Nanobody designs against N-(5'-phosphoribosyl)anthranilate isomerase

An arginine at the end of a helix stood out among the alanines, methionines and phenylalanines of this site. The target was N-(5'-phosphoribosyl)anthranilate isomerase from Alphaproteobacteria, possibly just one domain of it, and the binder was a 117-residue nanobody. All structures and outcomes described here were predicted by computation, and none was measured.

Target sequence: MRPEPDRFSPPPAPDRARSHAWQARLFSAMAMRDGGVVRRSKQDVEREMGYEALRAAVRARGFHLLECGDHYLVVCTARRMRIHR

Starting nanobody: QVQLQESGGGLVQPGGSLRLSCAASGSISSFNKMGWYRQAPGKQRELVAAILSDGPTGYADSVKGRFTISRDNAKNTVYLQMNSLKPEDTAVYYCTAMSAARGRSYWGQGTQVTVSS

Predicted starting complex, target first:
């Protein structure tokens, strides 16, 4: 068995341009969903922006934030939600 | 109550430009999202461009790079700059605004854009 050489390299410095582009794509998706859902993994959110930043962005837009498994779901509407089980 | 008034539509040749305006009767800073839909005859209405209250924008793939949405809070107006117009852009364009506080969206009456040689 041979370990991957790159797993023990120091991580590169965070790429702010990449995270800004990732966030821009998220916000563009939120803008273009008319009542739809934007789904992102919790791992990606934590890496690229953080939970509190996502929560603040969703609240500022009047949308709804849900967690389901390993994902966040943003329901892109100001209308009331009901959840049926 | 809230009223949205579109203007700036008209007849233009392919490759031309138009700027649509949407004036709101109240402060647009109170809307969480504003945007433009269009509907061509025989087609479903489609969201063309949107702008969120804190600035981010989004566009339909068919208009990316040609259309730009912007807002002027002091004038309570949202704009759609349409460049490199194509016959396929012919439609009635509607301004919309979403208010989380009121739990609803508002629509203007629409403005016709016709792109024809």
């Amino acid at each position: 068995m041979r370990p991957e050489p790159d797993r023990f390299s120091p991580p590169p410095a965070p790429d702010r341009a990449r995270s800004h582009a990732w966030q821009a794509r998220l916000f563009s998706a939120m803008a273009m969903r008319d009542g739809g859902v934007v789904r992102r993994s919790k791992q990606d959110v934590e890496r690229e922006m953080g939970y509190e930043a996502l929560r603040a962005a969703v609240r500022a837009r009047g949308f709804h934030l849900l967690e389901c498994g390993d994902h966040y779901l943003v329901v892109c509407t100001a209308r009331r939600m009901r959840i049926h089980r | 109550q809230v009223q949205l008034q579109e203007s700036g539509g008209g007849l233009v040749q392919p490759g031309g430009s138009l700027r649509l305006s949407c004036a709101a009767s109240g402060s647009i800073s109170s809307f969480n999202k504003m945007g433009w839909y269009r509907q061509a005859p025989g087609k479903q209405r489609e969201l063309v461009a949107a702008i969120l209250s804190d600035g981010p924008t989004g566009y339909a793939d068919s208009v990316k790079g040609r259309f730009t949405i912007s807002r002027d809070n002091a004038k309570n107006t949202v704009y759609l700059q349409m460049n490199s117009l194509k016959p396929e852009d012919t439609a009635v364009y509607y301004c919309t605004a979403m208010s989380a506080a009121r739990g609803r969206s508002y629509w203007g009456q629409g403005t016709q854009v016709t792109v024809s040689s």

Residues are numbered sequentially along each chain, not by an antibody scheme. In the starting model, that arginine, Arg61, met the binder's Asn32 in CDR1 and Leu52 and Asp54 in CDR2. The target helix bearing Phe27, Ala31 and Met32 lay against the binder's Lys33, Leu47, Ala50, Leu52 and Pro56. Framework Tyr37 hydrogen-bonded to target Asp34, while Met98 and Ala100 in CDR3 reached the target's loops.

Design 1. With Asn32His, Asp54Tyr and Met98Phe, the binder was expected to bind far less tightly than the start. Asn32 had hydrogen-bonded to the backbone of target Ala60, Asp54 had formed a salt bridge with target Arg61, and Met98 had rested on target Phe63, Thr77 and Ala78. The variant could not be placed reliably, and no single swap could be blamed.

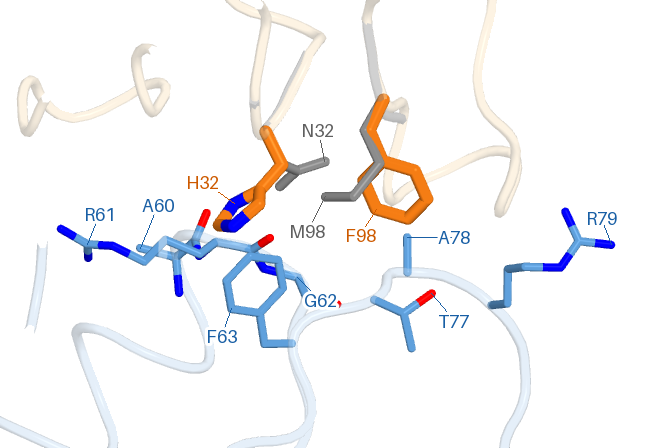
Asn32His and Met98Phe overlaid on the earlier pose near target Ala60, Arg61, Phe63 and Ala78, with old side chains gray, new ones orange and target residues blue. These views use one predicted model apiece and draw its polar contacts as dashes; only those that persist from model to model count as bonds in the text.

Design 2. Scored Met98Tyr. Predicted verdict: a loss. The tyrosine gained a hydrogen bond to the backbone of target Ala78 but gave up methionine's packing against Phe63 and Thr77. Binder Tyr37 and Ala100 also lost their packing on target Asp34 and Gly62, respectively. A flexible nonpolar chain seemed to fit these loops better than a rigid ring.

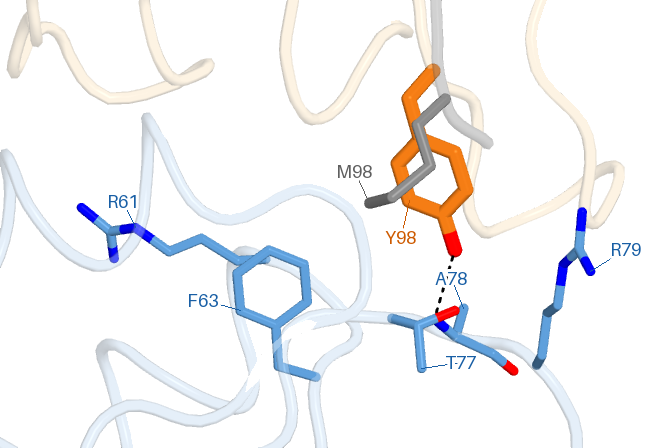
Met98Tyr beside target Phe63, Thr77 and Ala78.

Design 3. Predicted affinity (Leu52Arg, Gly58Leu, Gly103Ala): a steep decline from the best design so far, still the start. Leu52 had lain against target Ala31 and Arg61, whereas both glycines had only grazed the target. No dependable pose emerged. Placing a positive charge beside Arg61 was a plausible cost, though it was not tested separately.

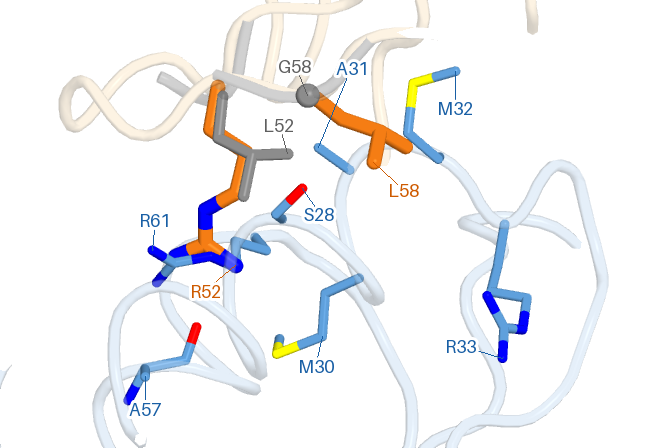
Leu52Arg and Gly58Leu overlaid on the earlier pose near target Ser28, Ala31, Met32 and Arg61.

Design 4. Scoring Ala100Ser suggested poorer predicted binding to the target. The alanine had sat against target Gly62, and the serine variant's placement was uncertain. A hydroxyl may have been unwelcome in that small contact, since burying one without a hydrogen-bond partner costs energy.

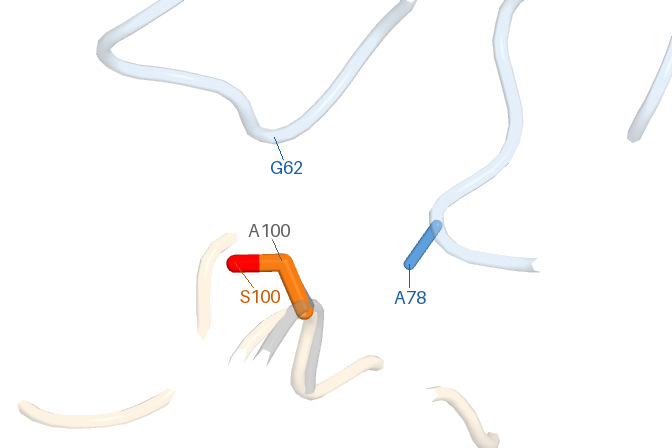
Ala100Ser beside target Gly62 and Ala78.

Design 5. With Pro56Gln, Thr57Tyr and Gly58Tyr, the binder was expected to bind much less tightly. In this stretch of CDR2, Pro56 had leaned on target Phe27, while the other two residues had skimmed the helix around target Ser28 and Ala31. Two added rings might have crowded that helix, but there was no trustworthy pose to show it.

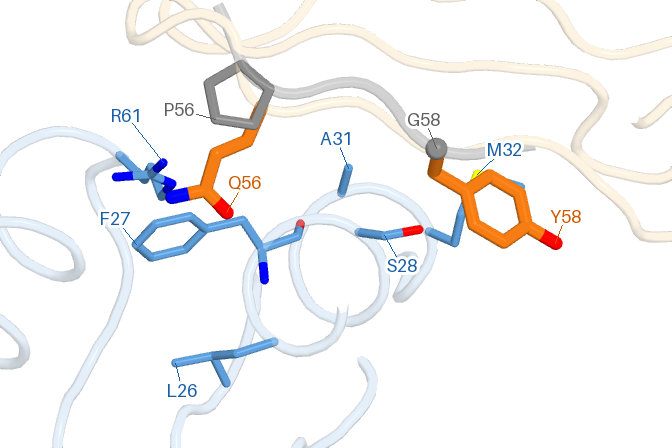
Gly58Tyr and Pro56Gln overlaid on the earlier pose near target Phe27, Ser28, Ala31 and Met32.

Design 6. Scored Ala50Phe. Predicted verdict: a large loss. Ala50 in CDR2 had packed directly against target Ala31, and the variant found no convincing placement. Two alanines in contact let their backbones approach closely, so there was probably no room for a phenyl ring.

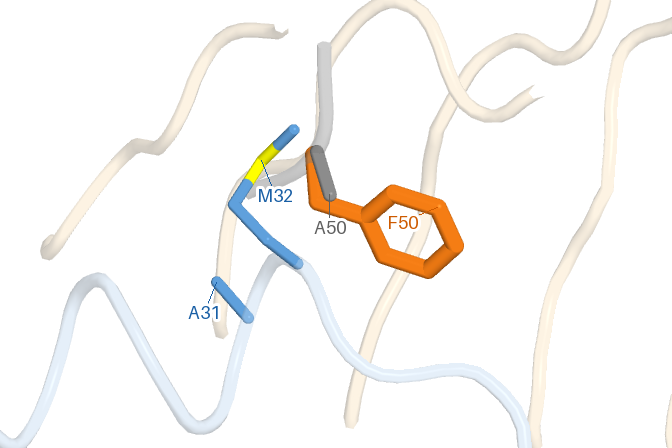
Ala50Phe beside target Ala31 and Met32.

Design 7. Predicted affinity (Lys33Glu): a sharp decline from the best design so far. The binder's lysine had hydrogen-bonded to the backbone of target Ala31 and Arg33 and had packed against Ala31. Glutamate cannot donate such bonds, and it would bring a negative charge near target Asp34. Either could have mattered, though the variant's pose was unresolved.

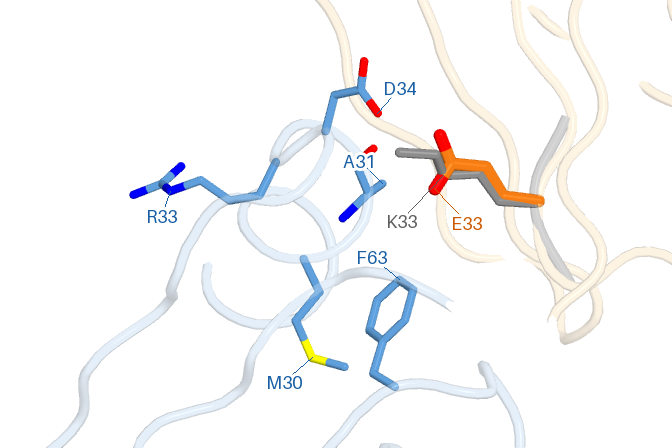
Lys33Glu overlaid on the earlier pose near target Ala31, Arg33 and Asp34.

Design 8. Scoring Asp54Phe suggested better predicted binding to the target. The salt bridge to target Arg61 gave way to packing against Ala60 and Arg61. Binder Leu52 gained contact with target Met30 and Phe63, and binder Ser53 hydrogen-bonded to the Ala60 backbone. These gains apparently outweighed the loss of Lys33's bond to target Arg33 and Ala100's packing on target Gly62. Arginine offers a ring both an aliphatic stem and a flat charged face, which may explain the fit. This became the best design so far.

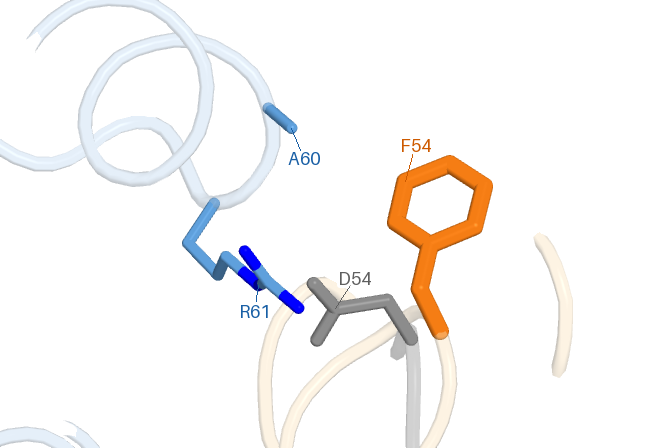
Asp54Phe beside target Ala60 and Arg61.

Design 9. With Lys33Phe added to the Phe54 design, the binder was expected to bind far less tightly. Lysine had still been bonded to the backbone of target Ala31, which a phenyl ring cannot do, and no reliable complex was obtained. Since a neutral ring fared badly too, charge reversal seemed unlikely to be the only problem at this position.

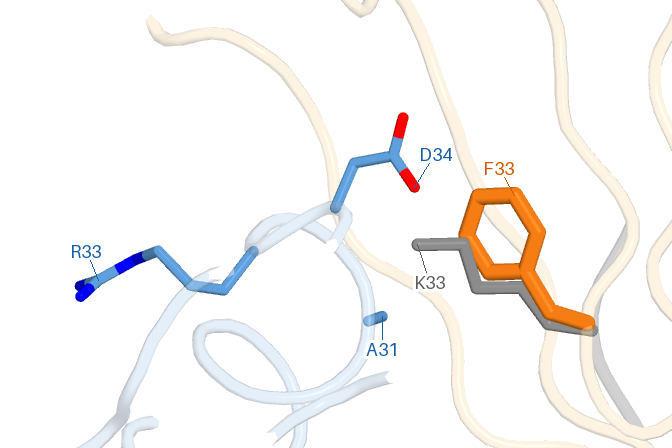
Lys33Phe overlaid on the earlier pose near target Ala31, Arg33 and Asp34.

Design 10. Scored Pro56Thr, Gly58Val and Tyr59Glu. Predicted verdict: a large loss. Pro56 had been touching target Phe27 and Arg61, while Gly58 and Tyr59 had only brushed the helix near target Ser28 and Met32. The variant had no settled pose. As in designs 3 and 5, position 58 had acquired a side chain, which made it a suspect without isolating it.

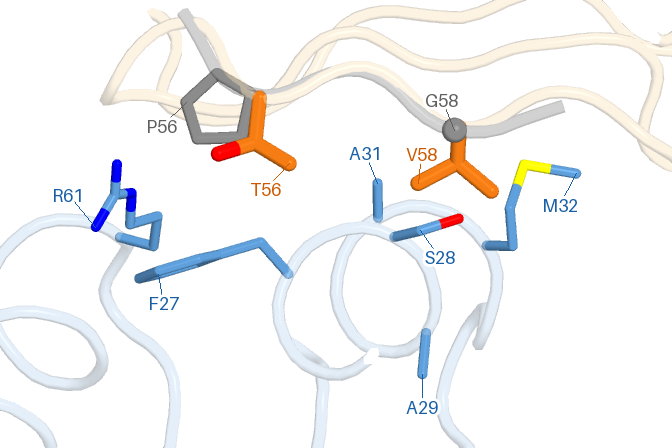
Gly58Val and Pro56Thr overlaid on the earlier pose near target Phe27, Ser28, Met32 and Arg61.

Design 11. Predicted affinity (Phe54Trp): a steep decline from the best design so far. Phenylalanine had fitted against target Ala60 and Arg61, but the tryptophan variant could not be positioned with confidence. Being aromatic was evidently not enough, and the larger indole may have exceeded the space at the helix end. Phe54 stayed.

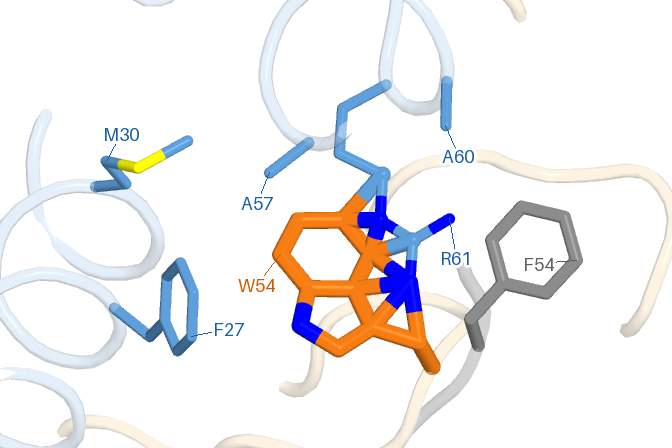
Phe54Trp beside target Phe27, Ala57, Ala60 and Arg61.

Design 12. Scoring Leu52Phe, Phe54Asp and Pro56Phe suggested better predicted binding. Phe52 kept leucine's target partners, Met30, Ala31, Arg61 and Phe63. Asp54 restored the salt bridge to Arg61, and Phe56 lay against target Phe27 without proline's contact to Arg61. Binder Ser53 lost its hydrogen bonds to target Ala60 and Arg61, and Met98 lost target Thr77. The new rings may have covered the nonpolar surface more fully, but the credit could not be divided. All three swaps were carried forward.

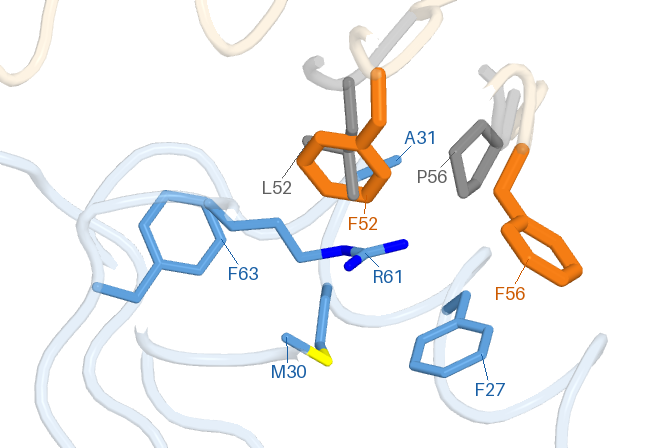
Leu52Phe and Pro56Phe beside target Phe27, Met30, Ala31, Arg61 and Phe63.

Design 13. With Phe56Trp, the binder was expected to bind more tightly. Phenylalanine had packed only against target Phe27, whereas tryptophan kept that contact and extended along the helix to His20, Gln23 and Ala24. Binder Lys33 also regained its packing on target Ala31. The broader ring probably helped because there was more helix surface within reach to cover. This became the best design so far.

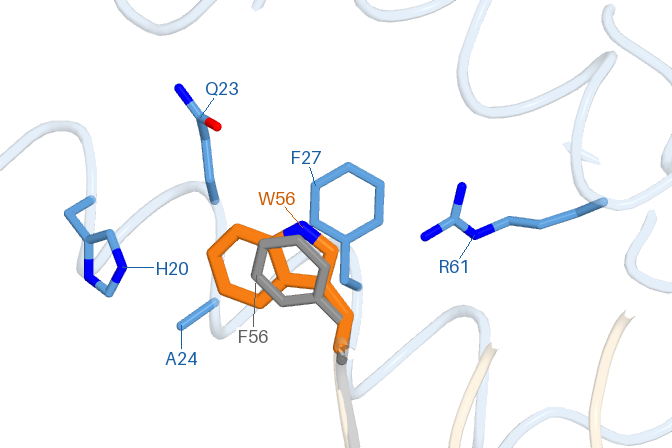
Phe56Trp beside target His20, Gln23, Ala24 and Phe27.

Design 14. Scored Tyr59Phe. Predicted verdict: neutral. Either ring at this CDR2 position made only glancing contact with target Ser28 and Met32, so the hydroxyl appeared to contribute little. Binder Lys33 lost its packing on target Ala31 without an evident penalty. Tyr59 was retained.

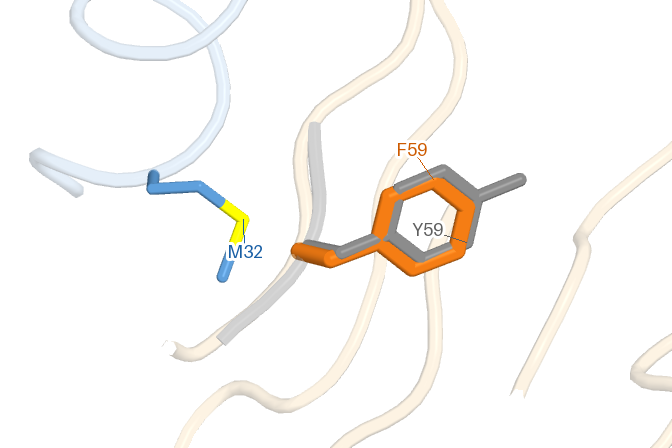
Tyr59Phe beside target Met32.

Design 15. Predicted affinity (Asn32Leu): a decline from the best design so far. Leucine preserved the packing against target Arg61 but lost asparagine's hydrogen bond to the backbone of target Ala60. Because the two side chains are similar in size, the result pointed to the amide. Carbonyls at the end of a helix often lack partners and can welcome such a donor.

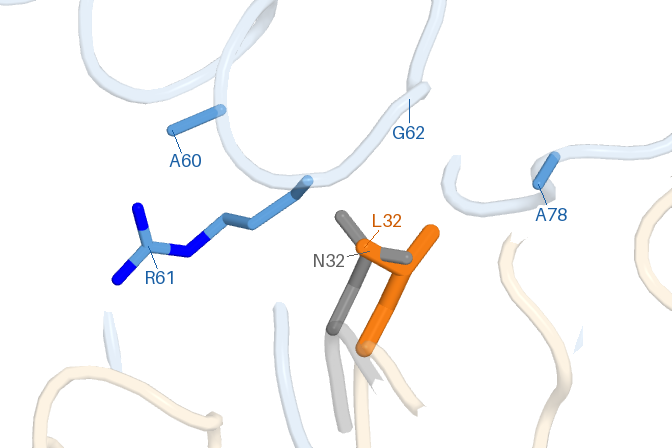
Asn32Leu beside target Ala60, Arg61 and Gly62.

Design 16. Scoring Lys33Met suggested much poorer predicted binding. Lysine had both packed against target Ala31 and bonded to its backbone, and the variant gave no credible pose. Methionine keeps a long, flexible chain but lacks the charged amine. Taken with the glutamate and phenylalanine results, this implied that the amine was what the position needed.

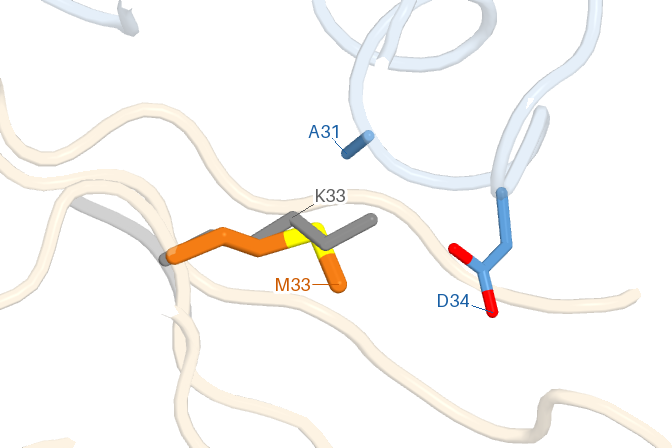
Lys33Met overlaid on the earlier pose near target Ala31 and Asp34.

Design 17. With Phe52Trp, the binder was expected to bind far less tightly. The indole still touched target Ala31, Arg61 and Phe63 and added a hydrogen bond to the Ala31 backbone, but it lost Met30. Binder Ser53 regained its bond to target Ala60. However, Lys33 lost both its bond and its packing with Ala31, and Tyr37 lost its bond to target Asp34. The bulkier ring seemed to win new hydrogen bonds by displacing more valuable ones.

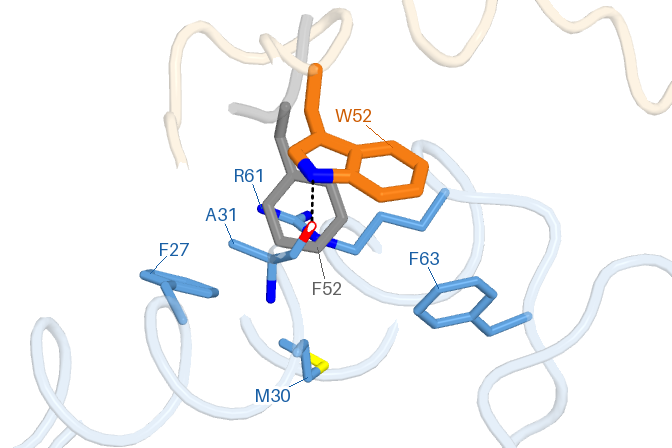
Phe52Trp beside target Met30, Ala31, Arg61 and Phe63.

Design 18. Scored Gly58Arg. Predicted verdict: a large loss. Glycine had made only faint contact with target Ser28, Ala31 and Met32, and the arginine variant could not be seated reliably. This time the swap at position 58 stood alone. It agreed with the earlier leucine, tyrosine and valine combinations in suggesting that the helix passed too close to admit a sizeable side chain.

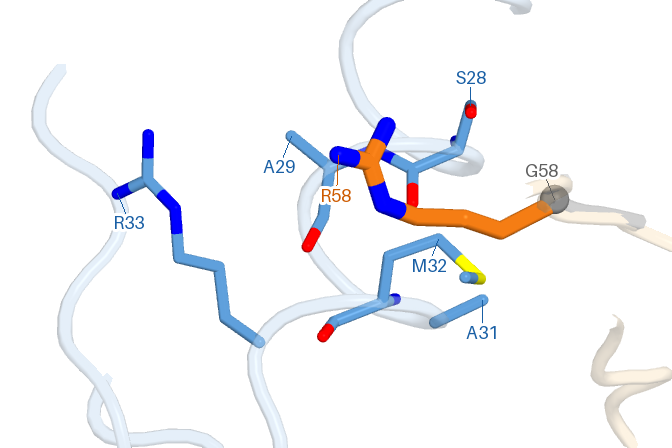
Gly58Arg overlaid on the earlier pose near target Ser28, Ala31 and Met32.

Design 19. Predicted affinity (Phe52Gln, Met98Tyr, Ala100Asn): a sharp decline from the best design so far. Phe52 and Met98 had shared target Phe63, while Ala100 had lain at the fringe near target Gly62. No firm pose was found. All three swaps added polarity, and Met98Tyr had already been unfavorable alone, but their separate shares remained unknown.

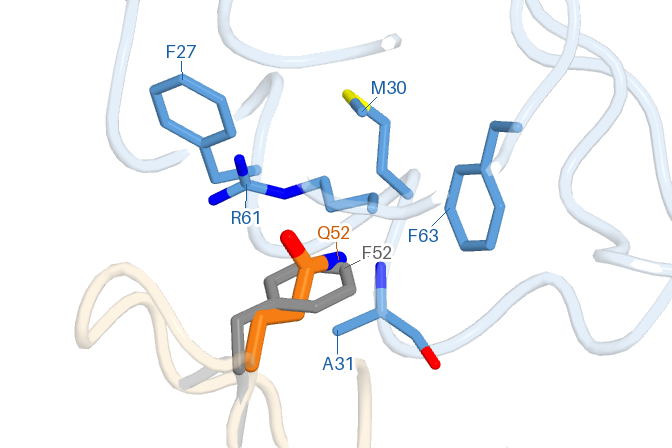
Phe52Gln overlaid on the earlier pose near target Met30, Ala31, Arg61 and Phe63.

Design 13 was the best overall. It differed from the start only by Leu52Phe and Pro56Trp, position 54 having returned to aspartate. Its interface was modelled with confidence, and its predicted binding was far better than that of the starting nanobody.

Final nanobody: QVQLQESGGGLVQPGGSLRLSCAASGSISSFNKMGWYRQAPGKQRELVAAIFSDGWTGYADSVKGRFTISRDNAKNTVYLQMNSLKPEDTAVYYCTAMSAARGRSYWGQGTQVTVSS

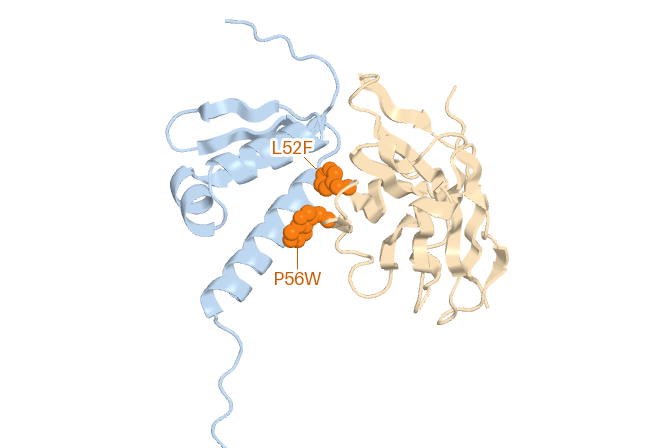
The whole final complex, with the target pale blue, the binder pale orange and the Leu52Phe and Pro56Trp side chains as orange spheres.

The predictions favored CDR2 rings sized to their surroundings. Tryptophan suited binder position 56, where it spread over target His20, Gln23, Ala24 and Phe27. Phenylalanine fitted position 52, among target Met30, Ala31, Arg61 and Phe63, although its advantage over leucine was never isolated. Position 54 could meet target Arg61 with either aspartate or phenylalanine. The ring did better in the only direct comparison, but it was not tried alongside Phe52 and Trp56.

Around those rings, the predictions favored keeping hydrogen-bond donors for the target backbone: the amide of Asn32 for Ala60 and, above all, the amine of Lys33 for Ala31. They also favored flexible Met98 against target Phe63 and Ala78, and small residues at binder Ala50, Gly58 and Ala100. Framework Tyr37 and Leu47 contacted target Asp34 and Met32, respectively, but were never varied. The changes to avoid were tryptophan at 52 or 54, bulk at 50 or 58, removal of the donors at 32 or 33, and tyrosine at 98 or serine at 100.